Redesigning a nanobody against a DUF3052 family protein

The target is a DUF3052 family protein from Chloroflexota.

Target sequence: MDNPLAKKLLIRSGSRLLVRNAPPGYLEKLEPLPDGVQLLTTVEGTFDVVLLFVHNKAEVDALALESTLAARRGGVVWLIYPKKSQNAQTDINRDTGWEVLWDAGWVGIAIVAIDDAWAALRFRPASDVKRSPNSTLR

Starting nanobody, numbered sequentially along the chain: QVQLQESGGGLVQPGGSLRLSCAASGSISYNFLIGWYRQAPGKQREPVAISIGLNYTDYAEPVKGRFTISRDNAQNKVYLQMNSLKPEDTAVYYCWLEDLASGRDSWGQGTQVTVSS

Backbone model:
């Protein structure tokens, strides 16, 4: 059976998957992955899906841009951060702490709870989300 | 749910300027899409300007070069600077926000802009 977490994170069969800065033991929680997924923890080429764990804004500032650049064009980028129940001292949440990504033209567009301790916020280039004033808006 | 209130509308002569403001009741971030729409009497509501994230903006053709959308997230404010106003800009202007993470949106009540001599 495929792990429900892989479906939530848009990890498809045959994907190249980067997982950076994961807490100890977390990689096992991703198993079983869809068939043919190649999981790496270091940047080698580009990836279909990138998971970057960050505990606080300092880690976002240090790691987030390099990690987004590791995704192929149109790839999936998740910034995974602790829920307040897990880390009351964190200075990030879904709306706070992402300045380095915002400055680089990225926006948070979806959030999923991946477990009791962690939430995942998907980032995409703003140009991929754009809504033209000359087209129908929702 | 964020509530929005526009202000800054009024009567202005052709060629004049107005700055519309939109106050949001809760915190906004760059993960919110912001936009302005307008509706002239007897016409359909139409989009005027949008801003997505820090760096992406787009404008309806009739207002390009004359209108500028902006925001101040620290003050929970969204703005539309309208320069070189023309009578055809006469409309009720509406502020709109979408929380991109949740897909939820909110509309303001509208503010009247009238351009006439």
């Amino acid at each position: 059976m495929d792990n429900p977490l892989a479906k939530k994170l848009l990890i498809r069969s045959g994907s190249r998957l980067l997982v950076r800065n994961a807490p100890p033991g977390y990689l096992e929680k991703l198993e079983p992955l869809p068939d043919g997924v190649q999981l790496l923890t270091t940047v080698e080429g580009t990836f279909d899906v990138v998971l970057l764990f960050v505990h606080n804004k300092a880690e976002v500032d240090a790691l987030a841009l390099e990690s987004t650049l590791a995704a192929r064009r149109g790839g999936v980028v998740w910034l995974i951060y602790p829920k307040k129940s897990q880390n009351a001292q964190t200075d990030i949440n879904r709306d706070t702490g992402w300045e380095v990504l915002w400055d680089a033209g990225w926006v948070g567009i979806a959030i999923v709870a991946i477990d009791d301790a962690w939430a995942a916020l998907r980032f995409r280039p703003a140009s991929d989300v754009k809504r033209s004033p000359n087209s129908t808006l929702r | 749910q964020v509530q929005l209130q526009e202000s800054g509308g009024g009567l202005v002569q052709p060629g004049g300027s107005l700055r519309l403001s939109c106050a949001a009741s809760g915190s906004i971030s760059y993960n919110f899409l912001i936009g302005w729409y307008r509706q002239a009497p007897g016409k359909q509501r139409e989009p005027v300007a949008i801003s997505i994230g820090l760096n992406y903006t787009d404008y309806a053709e009739p207002v390009k070069g004359r209108f500028t959308i902006s925001r101040d997230n620290a003050q929970n404010k969204v703005y539309l600077q309208m320069n070189s106003l023309k009578p055809e800009d006469t409309a009720v202007y509406y502020c709109w926000l979408e929380d991109l993470a949740s897909g939820r949106d909110s509309w303001g009540q509208g503010t009247q802009v009238t351009v006439s001599s």

All structures and binding outcomes here are computed predictions, with no affinity measurements behind them.

Round 1 makes L100R in the nanobody's CDR3, and predicted target binding is greatly diminished. The leucine lies at the edge of a largely nonpolar patch, target residues V107 to A110 and V129. With arginine, no reliable bound arrangement emerges, possibly because a charge is costly to bury there. The starting design remains the parent sequence, on which the next substitution is made.

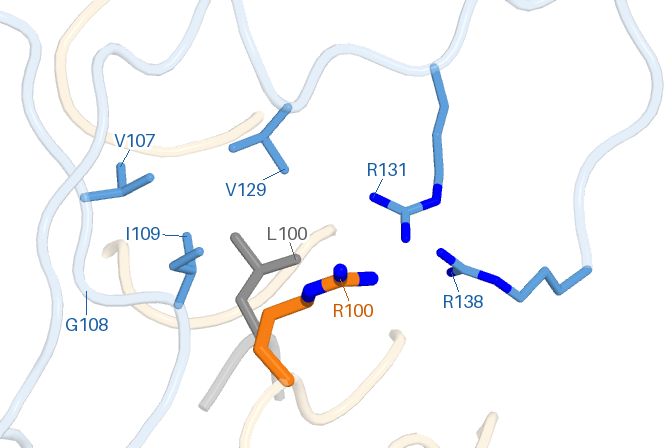
L100R overlaid on the parent's pose near target V107, I109 and V129, with the old side chain gray, the new one orange and target residues blue. Only one of the repeated predictions is pictured each time, with dashes for its possible hydrogen bonds; the discussion ignores those that don't recur across predictions.

In round 2, the modelled interface after L33E+Y59E+A101G is far less stable. In the parent sequence, L33 in CDR1 rests against target R131, Y59 in CDR2 grazes target P133 and N134, and A101 in CDR3 meets target R94. The variant cannot be placed with confidence. Lost nonpolar surface may contribute, but no single substitution can be blamed, and none is kept.

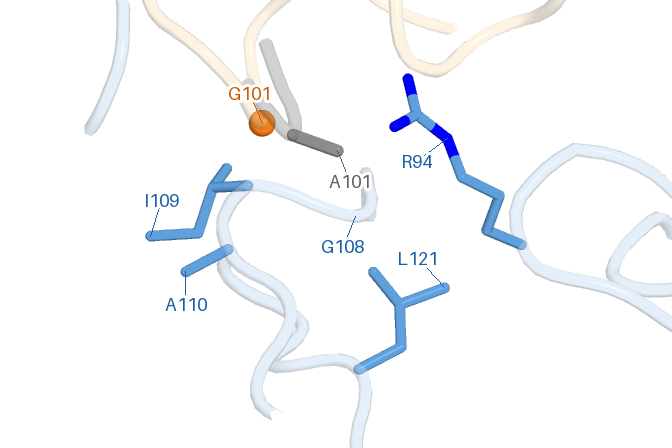
A101G overlaid on the parent's pose near target R94, I109 and L121.

For Y30H+L54D+L100M, in round 3, predicted binding is much lower. Binder Y30 in CDR1 and L54 in CDR2 both lean on target W102, and L54 also touches target D103, while binder L100 makes only glancing contact. An aspartate at 54 could repel D103, but the variant has no dependable pose and the three effects cannot be separated. The parent sequence stands.

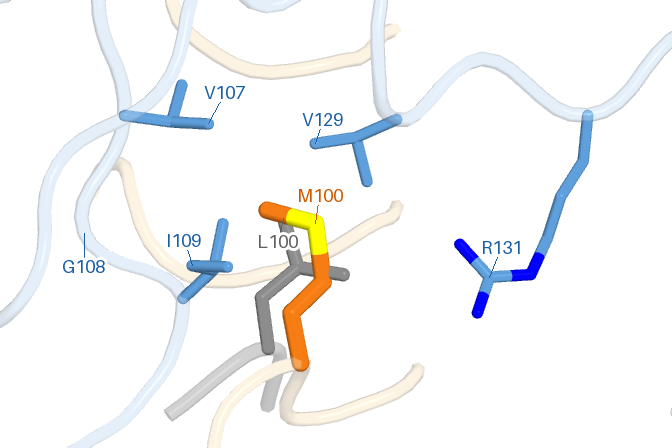
L100M overlaid on the parent's pose near target V107, I109 and V129.

In the Y30P variant of round 4, predicted recognition of the target is about the same. Proline's ring lies against target W102, as tyrosine's does. The pose shifts, bringing binder W96, L100 and A101 against target R131, I109 and I111, respectively. In exchange, binder S29 loses its hydrogen bond to target D95 and its contact with W102, and binder I50 leaves target P133. Gains and losses appear to cancel, and the parent sequence is unchanged.

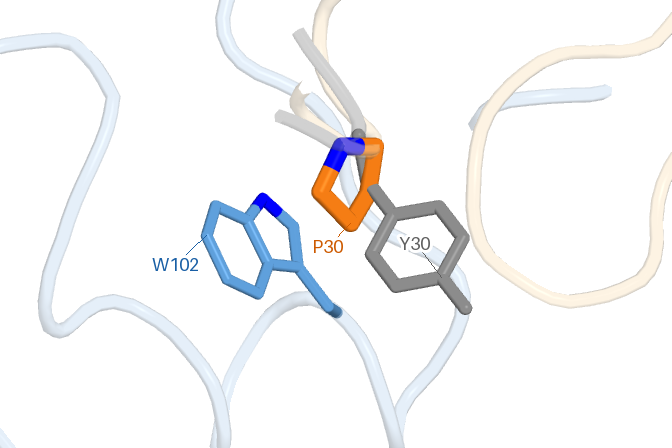
Y30P beside target W102.

When it comes to A101W, in round 5, predicted binding stays about where it was. Alanine reaches only target R94, whereas tryptophan also covers target G108, I109, A110, L121 and F123 and hydrogen-bonds to D95. However, the nanobody moves, and its S29 loses hold of target D95 and W102. Accommodating the bulky ring may cost as much as it gains. The substitution is not kept.

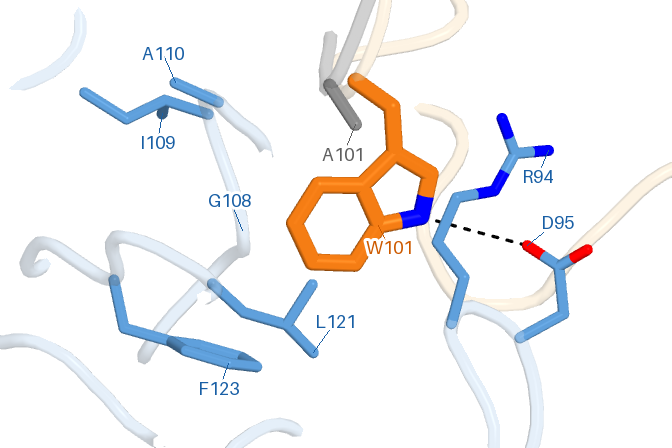
A101W among target R94, D95, I109, L121 and F123.

Round 6 brings mutant D58I, with predicted binding diminished. This CDR2 aspartate sits against target P133, in a loop that also carries K130 and R131. The isoleucine variant has no trustworthy pose, but an acid plausibly suits this positively charged neighborhood better than a hydrocarbon. The parent sequence keeps D58.

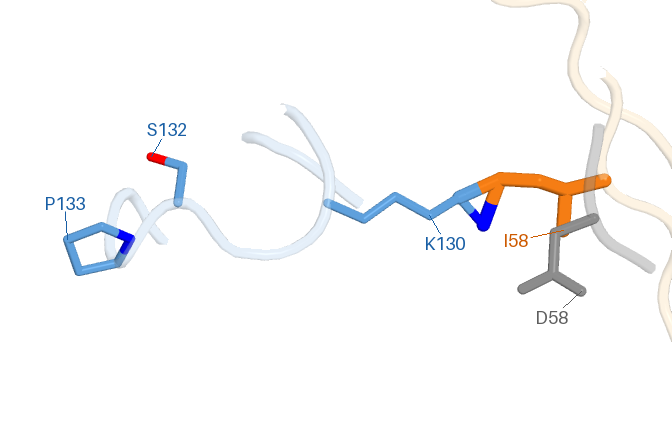
D58I near target K130, S132 and P133.

In round 7, the interface after D99S is expected to be less stable. Binder D99 in CDR3 forms a salt bridge with target R94, though it also lies near the like charge of target D95. Serine can supply neither the attraction nor the repulsion, and the variant's placement is uncertain. The salt bridge seems to matter more, and D99 stays.

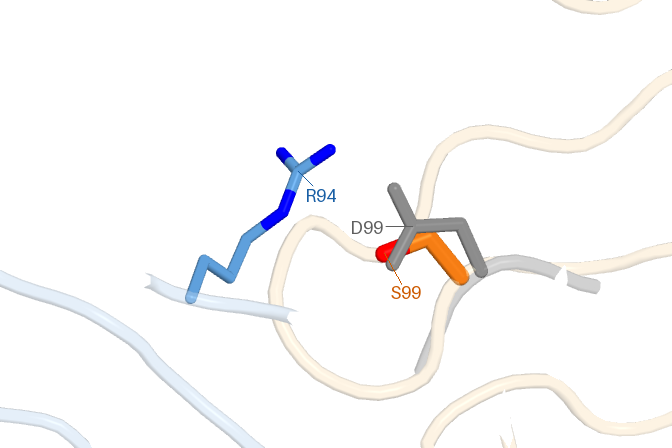
D99S beside target R94.

For A101I, in round 8, predicted binding is higher. Isoleucine retains alanine's contact with target R94 and extends across target G108 to I111 and L121. Binder L100 now settles on target V107, and binder D99 is no longer close to target D95. Unlike tryptophan, isoleucine appears to fill this nonpolar site without displacing the nanobody. A101I enters the parent sequence.

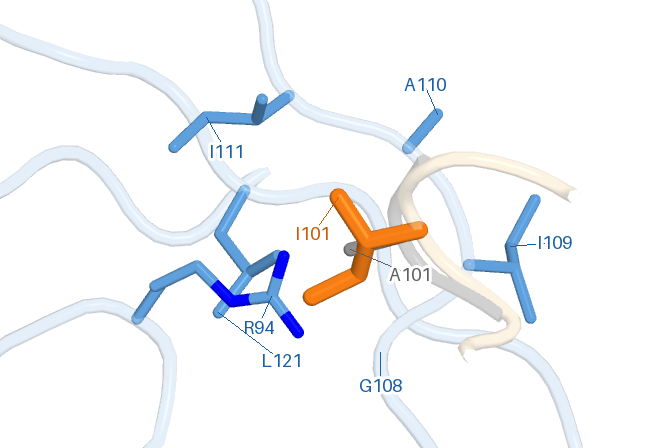
A101I among target R94, G108 to I111 and L121.

Round 9 returns to Y30P, now alongside I101, and in this variant predicted recognition is better. Proline again takes over tyrosine's contact with target W102. Binder S29 loses its own contact with W102, but this time keeps its hydrogen bond to target D95. The contacts alone do not explain the gain, although proline may steady CDR1. Y30P is carried forward, showing that a substitution's effect can depend on the rest of the sequence.

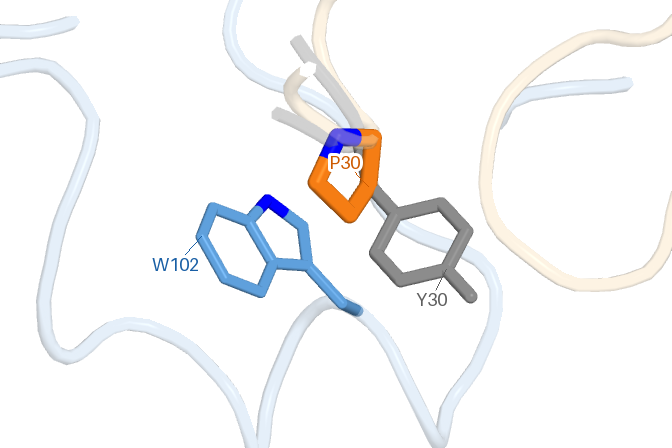
Y30P beside target W102.

With F32Y+L100R+D105E, in round 10, predicted binding gets much worse. Binder position 32 in CDR1 gives up a faint contact with target R94, and position 105 in CDR3 has no lasting contact before or after. R100 touches target I109 as well as the V129 that leucine meets. The pose shifts: binder I52 trades target V129 for W102, binder L54 stops packing against target W102 and D103, and binder L54 and N55 form backbone hydrogen bonds to D103. As in round 1, arginine is a suspect, but it is not isolated here. The set is discarded.

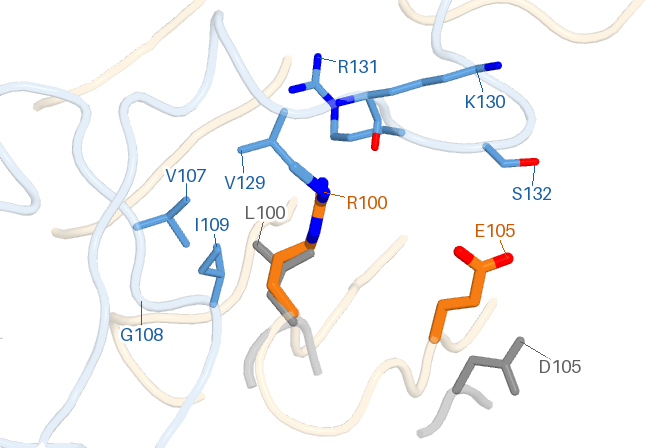
L100R and D105E near target V107 to I109 and V129 to S132.

Round 11 tests mutant Y56E, and predicted binding is sharply diminished. This CDR2 tyrosine lies on the target's helical A126 and S127, while the glutamate variant finds no convincing pose. A broad ring probably covers these small residues better than a charged, flexible side chain can. Y56 is retained.

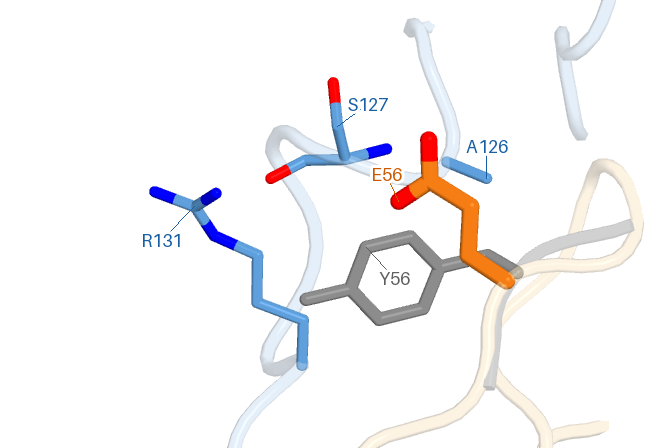
Y56E overlaid on the parent's pose near target A126, S127 and R131.

In round 12, the computed interface after I101Q is far less stable. Isoleucine's spread across target R94, G108 to I111 and L121 gives way to an uncertain binding mode. Glutamine is roughly similar in size, so its polar amide is the likely problem on this mostly nonpolar surface. I101 stays.

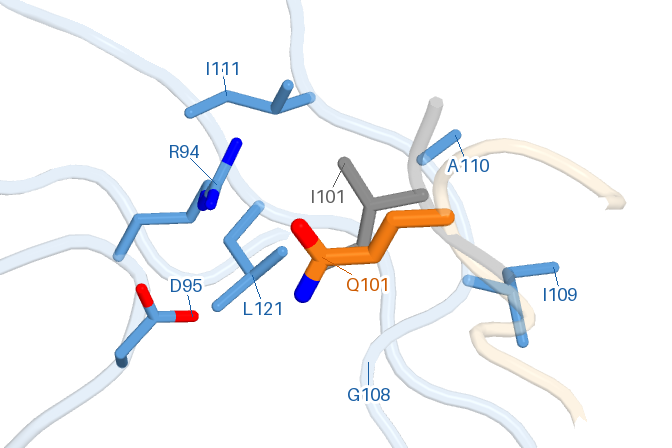
I101Q among target R94, D95, G108 to I111 and L121.

For Y56H, in round 13, predicted binding is much lower. Histidine still touches target S127 but loses A126, and as the pose shifts, binder I52 comes away from target V107. Together with round 11, this suggests that the site needs tyrosine's larger, more hydrophobic face. The parent sequence is unchanged.

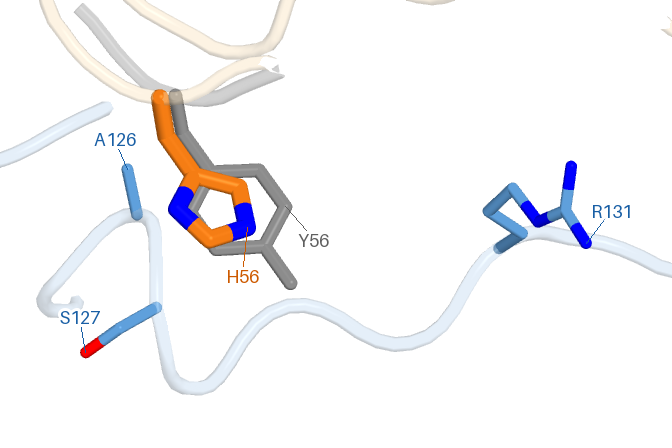
Y56H near target A126, S127 and R131.

In the F32Y+I34M+L100R variant of round 14, predicted recognition is far poorer. Beforehand, binder F32 only brushes target R94, I34 in CDR1 has no consistent target contact, and L100 rests on target V129. Afterward, no reliable complex emerges. The result fits the earlier losses with L100R, though the CDR1 substitutions may contribute. None is adopted.

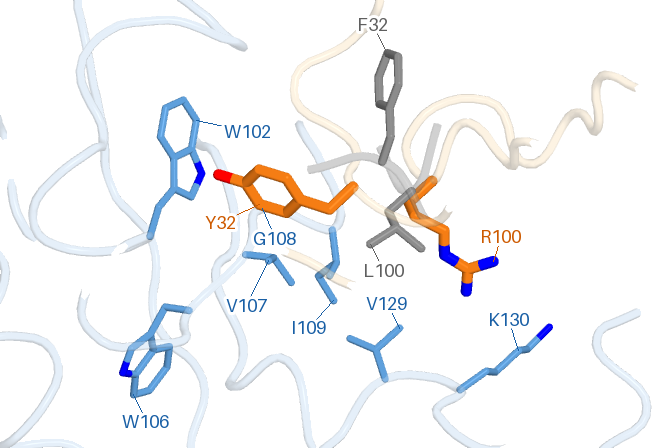
L100R and F32Y overlaid on the parent's pose near target W102, V107, I109 and V129.

When it comes to L33Q+D58E+D105E, in round 15, predicted binding gets better. In the current parent sequence, D58 only skims target R131, and L33 and D105 have no stable contacts. The longer E58 forms a salt bridge with R131 and lies against target L137. Binder Q33 lightly touches target V129 to R131, E105 grazes target S132 and P133, and binder N31 gains a hydrogen bond to target D95. The salt bridge is an appealing explanation, but no variant tests it alone. All three substitutions join the parent sequence.

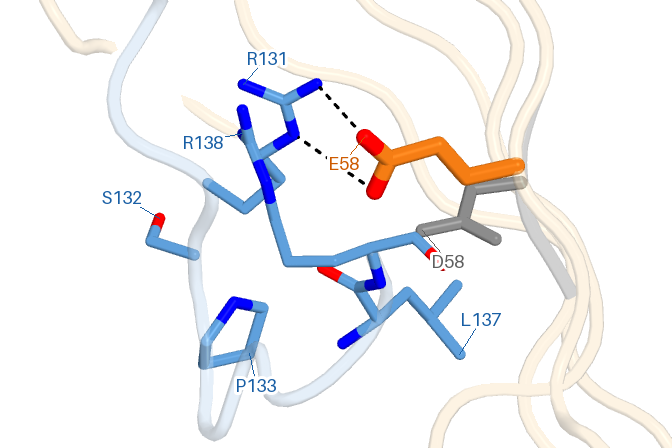
D58E near target R131, P133 and L137.

Round 16 gives mutant S29N+Y56E+Y59F, with predicted binding greatly diminished. In the parent sequence, S29 in CDR1 hydrogen-bonds to target D95, Y56 covers target A126 and S127, and Y59 just reaches target L137. The variant has no well-defined pose. Y56E could account for the loss, given round 11, but its companions are not cleared. The set is dropped.

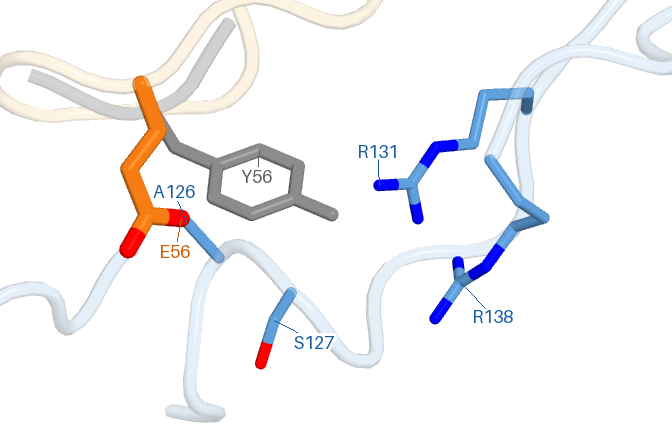
Y56E overlaid on the parent's pose near target A126, S127, R131 and R138.

The best design overall comes from round 15 and carries Y30P+L33Q+D58E+A101I+D105E. It is predicted to bind far better than the starting nanobody, with a confidently modelled interface.

Final sequence: QVQLQESGGGLVQPGGSLRLSCAASGSISPNFQIGWYRQAPGKQREPVAISIGLNYTEYAEPVKGRFTISRDNAQNKVYLQMNSLKPEDTAVYYCWLEDLISGRESWGQGTQVTVSS

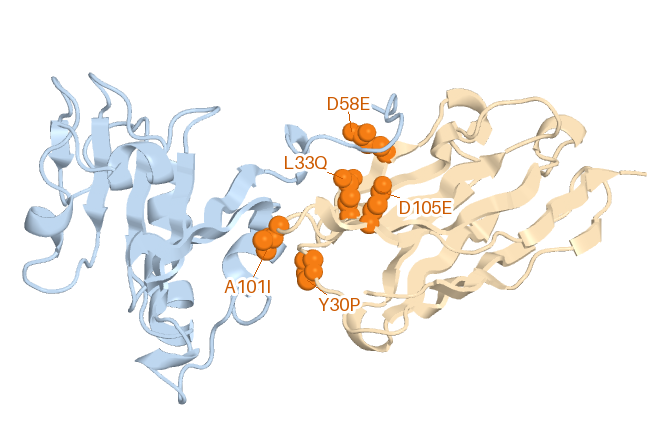
The final complex, with the target pale blue, the binder pale orange and side chains that differ from the start as orange spheres.

Against this target, the predictions favor a hydrophobic pair in CDR3: L100 on target V107, I109 and V129, and I101 on target R94, G108 to I111 and L121. At 101, isoleucine does better than small alanine or bulky tryptophan. They also favor acids facing the target's arginines, with binder D99 paired to R94 and E58 to R131, although E58's benefit is seen only together with Q33 and E105.

Around these, the favored design keeps the small polar S29 and N31 hydrogen-bonded to target D95, with N31 also bonding to target W102 and the backbone of R94 and G108. Nonpolar P30 and L54 lie on target W102, and Y56 covers target A126 and S127. Binder I50 and I52 pack around target R131, while framework Y37 and P47 meet target P133 and L137. The predictions argue against arginine at binder position 100, glutamine at 101, glutamate or histidine at 56, and giving up the acid at 58 or 99.